# A nanobody against Ketogulonicigenium PqqD

The starting design is a 116-residue nanobody that sits on a largely helical face of coenzyme PQQ synthesis protein D (PqqD) from *Ketogulonicigenium*. All structures and binding effects here are computed, not measured. Numbering is sequential along each chain and follows no antibody scheme.

Target sequence: MASLTITEDLPLRLHRQVRLRWDKARGLWLLLAPEKILVPDETCVAVLQELDGGPLAGAIDRLAAKYNAPRDVIAADVIDVLQDLANRGYLLSEEPARHG

Starting design: EVQLVESGGGLVQAGGSLRLSCAASGSISSYRGMGWYRQAPGKQRVVVASILSSGIPDYSNSVKGRFTISRDNAKNTVYLQMNSLKPEDTAVYYCWLYLRITEFYWGQGTQVTVSS

The predicted pose of the binder on its target:
Amino acid sequence: MASLTITEDLPLRLHRQVRLRWDKARGLWLLLAPEKILVPDETCVAVLQELDGGPLAGAIDRLAAKYNAPRDVIAADVIDVLQDLANRGYLLSEEPARHG
Amino acid sequence: EVQLVESGGGLVQAGGSLRLSCAASGSISSYRGMGWYRQAPGKQRVVVASILSSGIPDYSNSVKGRFTISRDNAKNTVYLQMNSLKPEDTAVYYCWLYLRITEFYWGQGTQVTVSS
């Protein structure tokens, strides 16, 4: 199993072949992968928009501040959402860059 | 729509106790957490206590050991038992409920006043 285990220290971004795109015609977000399309819910969209390749802890802090919600519930929600996406192969941790 | 109704606030002498209740109603088929904020006059609203749907509680350092959060799942009600109250606990206490990141609710609040 080549799945990531989601932790707050983990640098995260969408897999390079996955895109989050607004569909004007339908008025909804799409999560596009080479062989499938998902319609993410509002929580998933909010979380994905905060992934910048840095540690997940930063994204959680920003989400808690943005939504004025207790950090512990935000963290639990974010980790559950991202663990599901990681299990499906939608996320990429910043694998150690090849240093040689 | 979710509605939250707080009760149990009031005036109490320092060292006393109060028990706050918050009943949740509406479309709460699944939630991640409930808890309490408080806001003292002229201050920012701060988290007092939370309880995740898993049953795991968490407390701010200023209330640990004095306050206890609990819930009754059958009634969708959360409680805050406040013991050893201090004047600095004087605030409006707001119940909150988190369904998901875009559905976070809180009530209108209940006043707690602790006299010295």

The binder's CDR3 lays Trp96, Tyr98, Ile101 and Phe104 across a patch that includes target Tyr67, Ala69, Pro70, Val73 and Ile74. In CDR1, Arg32 forms salt bridges with target Asp77 and Asp80, while CDR2 faces target Asp72. Each candidate is made from the incumbent, the best design so far, and compared with it.

## CDR1 and the aromatic residues of CDR3

In terms of predicted binding, R32S makes the binder far inferior to the incumbent. Arg32 rests against target Ala76 and Asp77 besides forming its salt bridges, and serine has neither its reach nor its charge. That is the likely cause, though the candidate cannot be placed reliably.

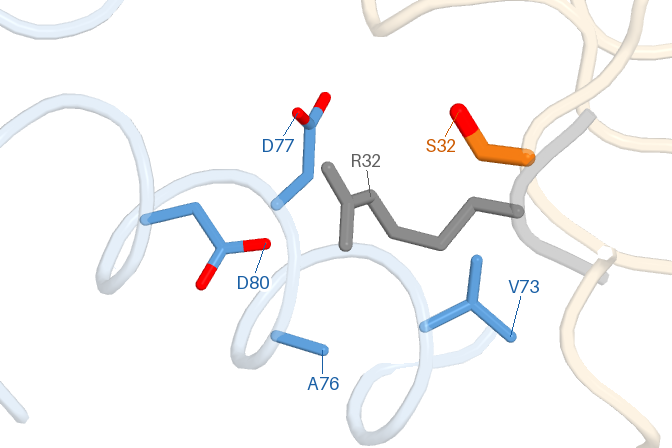
R32S beside target Val73, Ala76, Asp77 and Asp80, with the old side chain gray, the new one orange and target residues blue. Each close-up shows one of several predicted models, with close polar atoms joined by dashes; the discussion ignores those that don't recur across predictions.

Versus the incumbent, the Y98F variant is predicted to be about as good a binder. Phenylalanine keeps the ring against target Ala69, Val73, Ile74 and Asp77 but drops the hydrogen bond to Asp77, so the hydroxyl appears dispensable. The incumbent keeps tyrosine.

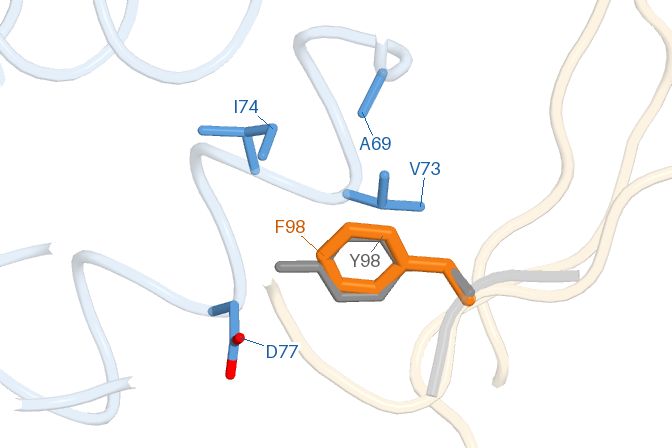
Y98F beside target Ala69, Val73, Ile74 and Asp77.

Swap in G33L and the modelled binder ends up weaker. Gly33 only grazes target Val73. Leucine may crowd this spot or strain the loop, but there is no dependable pose to check.

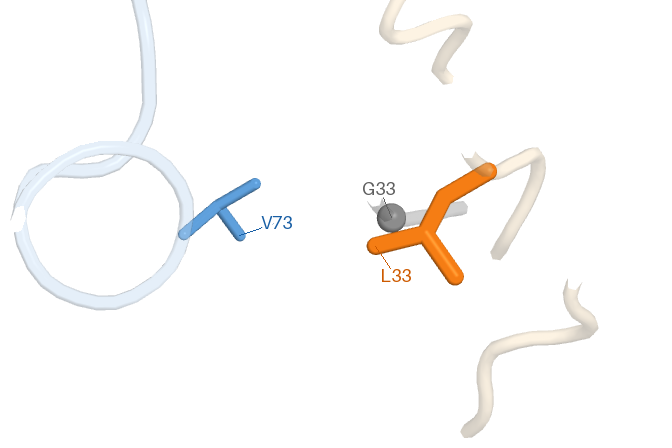
G33L beside target Val73.

When introduced into this binder, F104Q improves predicted binding. The ring's contact with target Ala69 and Pro70 gives way to a hydrogen bond with the backbone of target Tyr67, suggesting that this loop suits a polar partner. Binder Ser50 also gains contact with target Pro70. F104Q is carried forward.

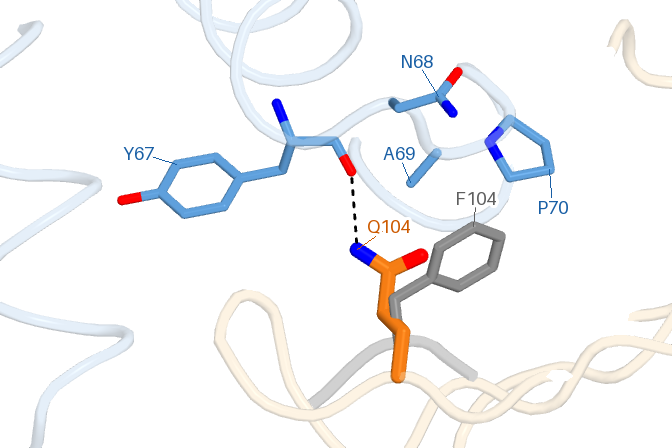
F104Q beside target Tyr67, Asn68, Ala69 and Pro70.

## The hydrophobic patch and its edges

I101E is expected to leave the binder far inferior to the incumbent. Ile101 nestles among target Thr43, Ala46, Leu63, Tyr67 and Ile74, of which glutamate retains only Thr43 and Tyr67. Its carboxylate also lies near target Asp77, probably adding repulsion to the lost packing.

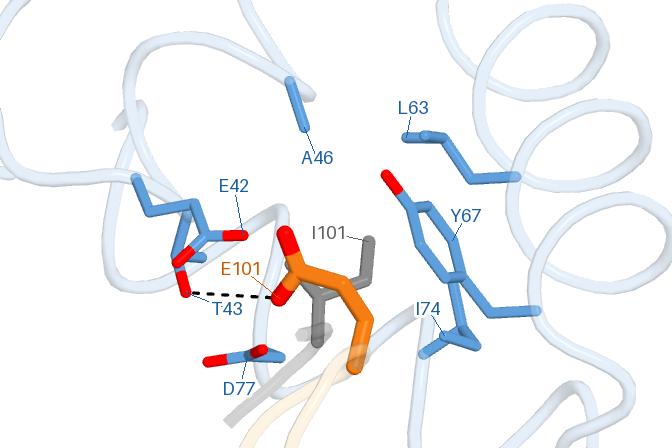
I101E among target Thr43, Ala46, Leu63, Tyr67, Ile74 and Asp77.

Against the incumbent, the R100Q variant computes as a roughly equal binder. Arg100 only brushes target Glu42, Thr43 and Asp77 in this pose, so there seems little to lose. Glutamine hydrogen-bonds to target Thr43 without clear benefit, and arginine stays.

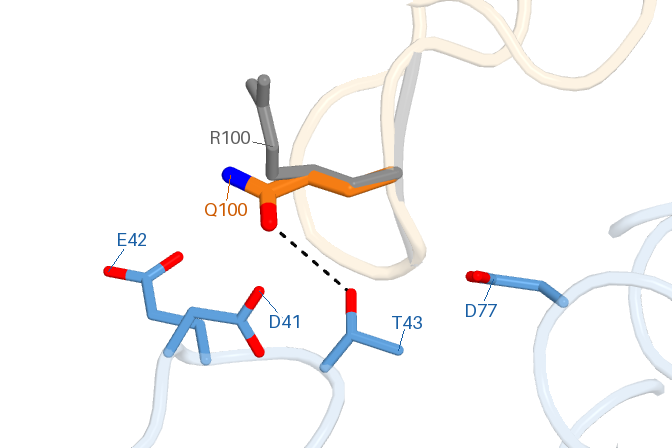
R100Q beside target Asp41, Glu42, Thr43 and Asp77.

Swap in Y98N and predicted binding ends up much weaker. Tyr98 covers target Ala69, Val73 and Ile74 and hydrogen-bonds to Asp77. Small, polar asparagine presumably cannot fill that space, although no trustworthy pose emerges.

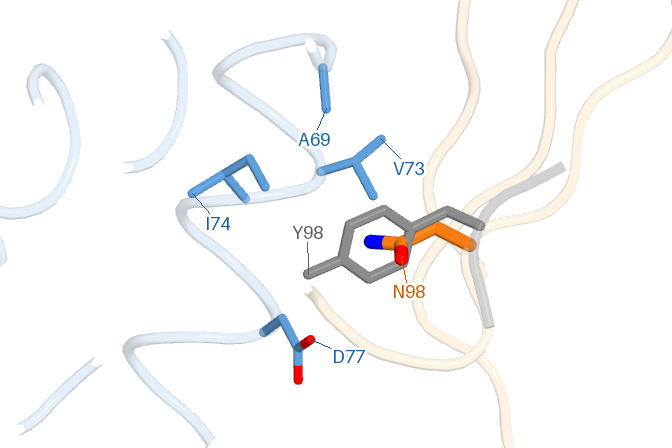
Y98N beside target Ala69, Val73, Ile74 and Asp77.

Introducing L52R has little effect on computed binding. Arginine lies against target Val73 and Ala76 just as leucine does, and its charge finds no partner. The incumbent is unchanged.

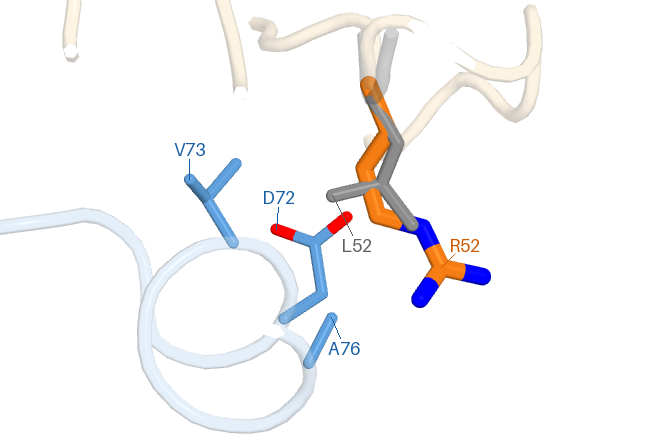
L52R beside target Asp72, Val73 and Ala76.

In terms of modelled binding, Y98W makes the binder far inferior to the incumbent. Tryptophan keeps the hydrogen bond to target Asp77 and reaches Tyr67, but binder Ile101 loses touch with target Leu63 and Ile74. The larger ring seems to displace its neighbour.

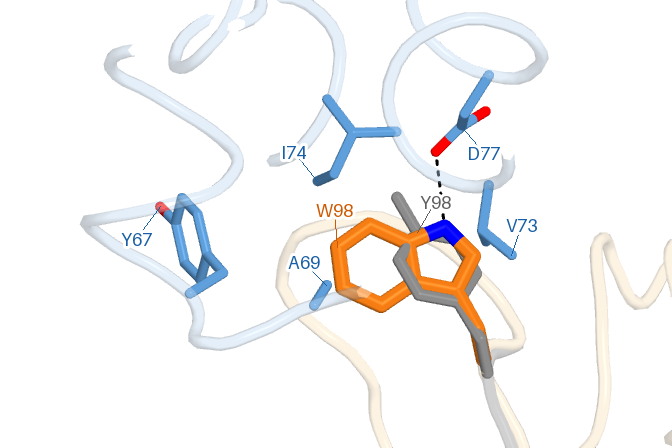
Y98W beside target Tyr67, Ala69, Val73, Ile74 and Asp77.

Versus the incumbent, which now carries Gln104, the Y98F variant is predicted to be the stronger binder. Again the ring's packing survives and its hydrogen bond goes. This time binder Arg100 gains a salt bridge to target Asp41, and the backbone of binder Ile101 bonds to target Asp77. These gains may outweigh losses elsewhere, including the bond from binder Ser50 to target Asp72. The same replacement can thus fare differently in a new background, and Y98F joins F104Q.

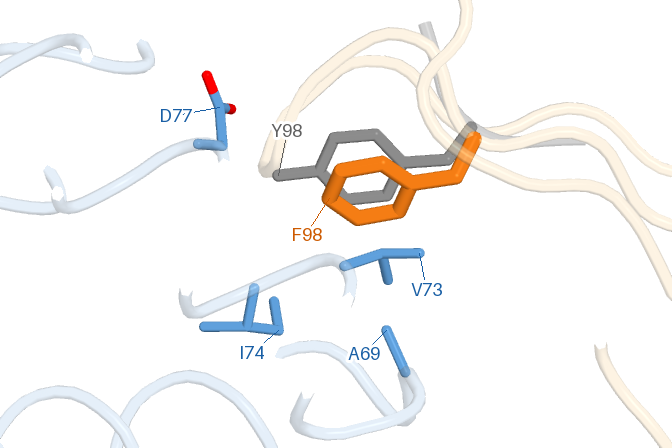
Y98F beside target Ala69, Val73, Ile74 and Asp77.

Swap I101E into this incumbent and the binder ends up far weaker by prediction. Isoleucine here touches target Thr43, Tyr67, Ile74 and Asp77. The candidate's placement is uncertain, but an acid beside that aspartate is again a plausible cause.

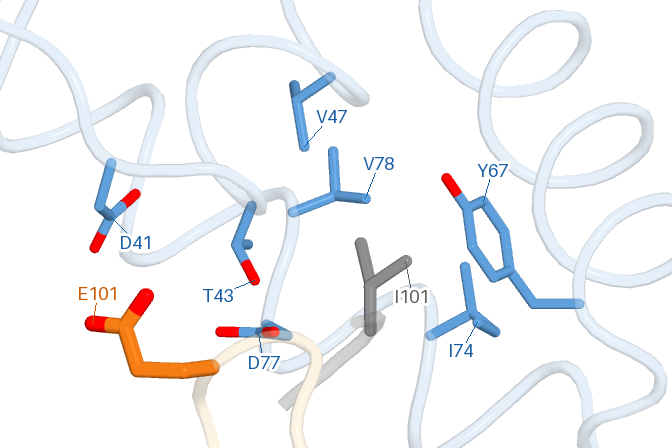
I101E laid onto the earlier design's pose, among target Asp41, Thr43, Val47, Tyr67, Ile74, Asp77 and Val78.

When introduced, F98K severely impairs computed binding. Lysine keeps contact with target Ala69 and Val73 but loses Ile74 and Asp77, and binder Gln104 loses its bond to target Tyr67. Even near an aspartate, a flexible cation appears a poor substitute for the ring.

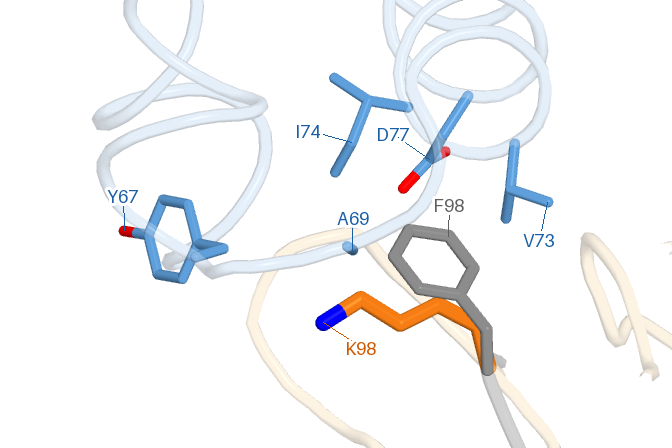
F98K beside target Tyr67, Ala69, Val73, Ile74 and Asp77.

## The acidic rim

R100S is expected to make the binder inferior to the incumbent. Arg100 now forms salt bridges with target Asp41 and Asp77, whereas serine offers only a hydrogen bond to target Thr43. Those bridges are absent in the background used for R100Q, which may explain why losing arginine is tolerated there.

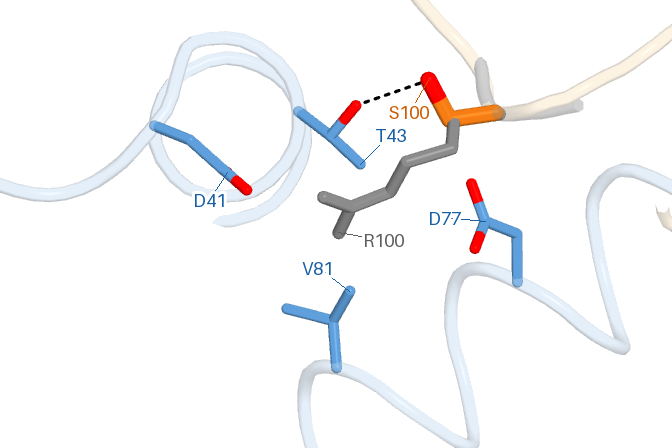
R100S beside target Asp41, Thr43, Asp77 and Val81.

Versus the incumbent, now carrying Phe98, the L52R variant is modelled as the stronger binder. Arginine preserves leucine's contacts with target Asp72 and Val73 and adds a salt bridge to Asp72, which the earlier L52R candidate lacks. Binder Asp58 also no longer sits close to that like charge. Better charge pairing probably explains the gain, and L52R is carried forward.

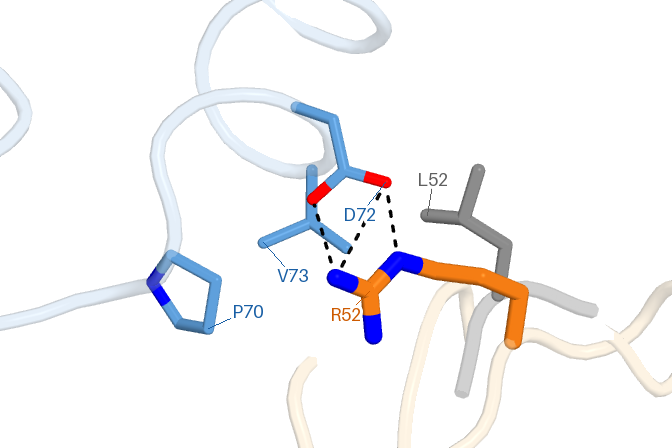
L52R beside target Pro70, Asp72 and Val73.

Swap in T102N and predicted binding ends up weaker. Thr102 leans on target Glu42 and Tyr67 and bonds to Thr43 through both backbone and side chain. Asparagine bonds to target Thr43 and Tyr67 but loses the backbone links. The loop may shift, since binder Arg100 loses its bridge to target Asp77 and binder Ile101 parts from target Ile74.

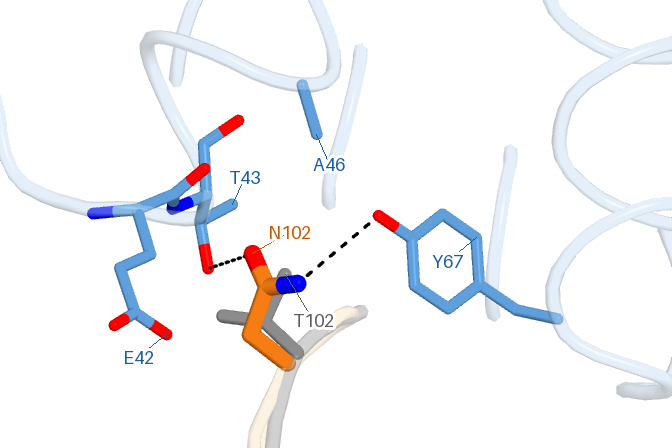
T102N beside target Glu42, Thr43, Ala46 and Tyr67.

## The centre and the CDR1 flank

Introducing F98I greatly impairs modelled binding. Phenylalanine spans target Ala69, Val73 and Ile74, while isoleucine reaches only Val73, and binder Arg32 and Ile101 lose some packing too. Hydrophobicity without the flat ring seems insufficient.

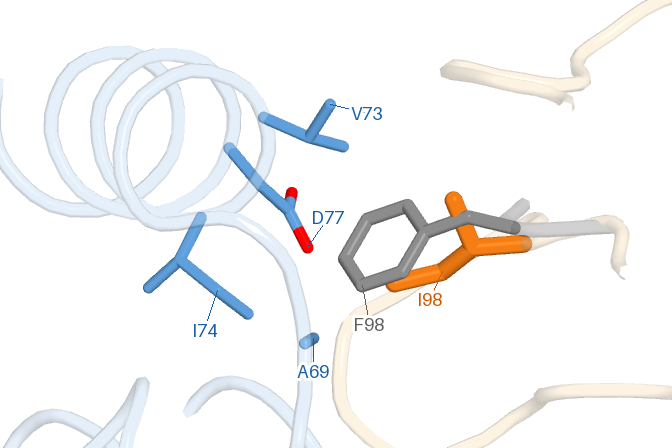
F98I beside target Ala69, Val73, Ile74 and Asp77.

In terms of predicted binding, S30G leaves the binder about on par with the incumbent. Neither residue makes lasting contact with the target, and serine stays.

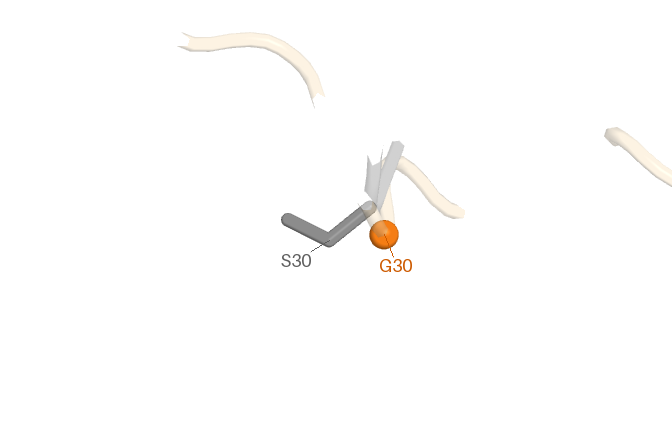
S30G, with no target residue near enough to draw.

## The whole interface

The best design overall combines L52R, Y98F and F104Q. It is predicted to bind far better than the starting design, and its interface is modelled with confidence.

Final design: EVQLVESGGGLVQAGGSLRLSCAASGSISSYRGMGWYRQAPGKQRVVVASIRSSGIPDYSNSVKGRFTISRDNAKNTVYLQMNSLKPEDTAVYYCWLFLRITEQYWGQGTQVTVSS

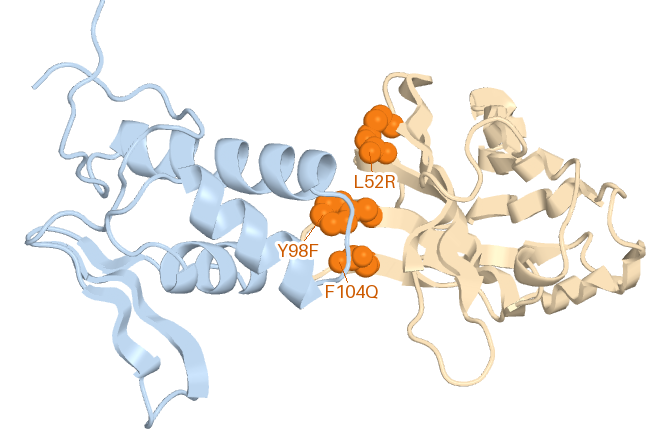
The final complex, with the target pale blue, the binder pale orange and the side chains changed by L52R, Y98F and F104Q as orange spheres.

The predictions favor a closely fitted hydrophobic centre, with binder Trp96, Phe98 and Ile101 covering target Tyr67, Ala69, Pro70, Val73 and Ile74. Binder position 98 prefers a single aromatic ring, with phenylalanine ahead of tyrosine once Gln104 is present.

Around that centre, they favor arginines at binder positions 32, 52 and 100, provided the pose lets them pair with target Asp41, Asp72, Asp77 or Asp80. They also favor neutral polar side chains that reach the target backbone: binder Thr102 at target Thr43, and binder Gln104 at target Tyr67.

On the binder, the predictions argue against an acid at 101, a larger or nonaromatic residue at 98, leucine at 33, asparagine at 102, and serine in place of a salt-bridging arginine.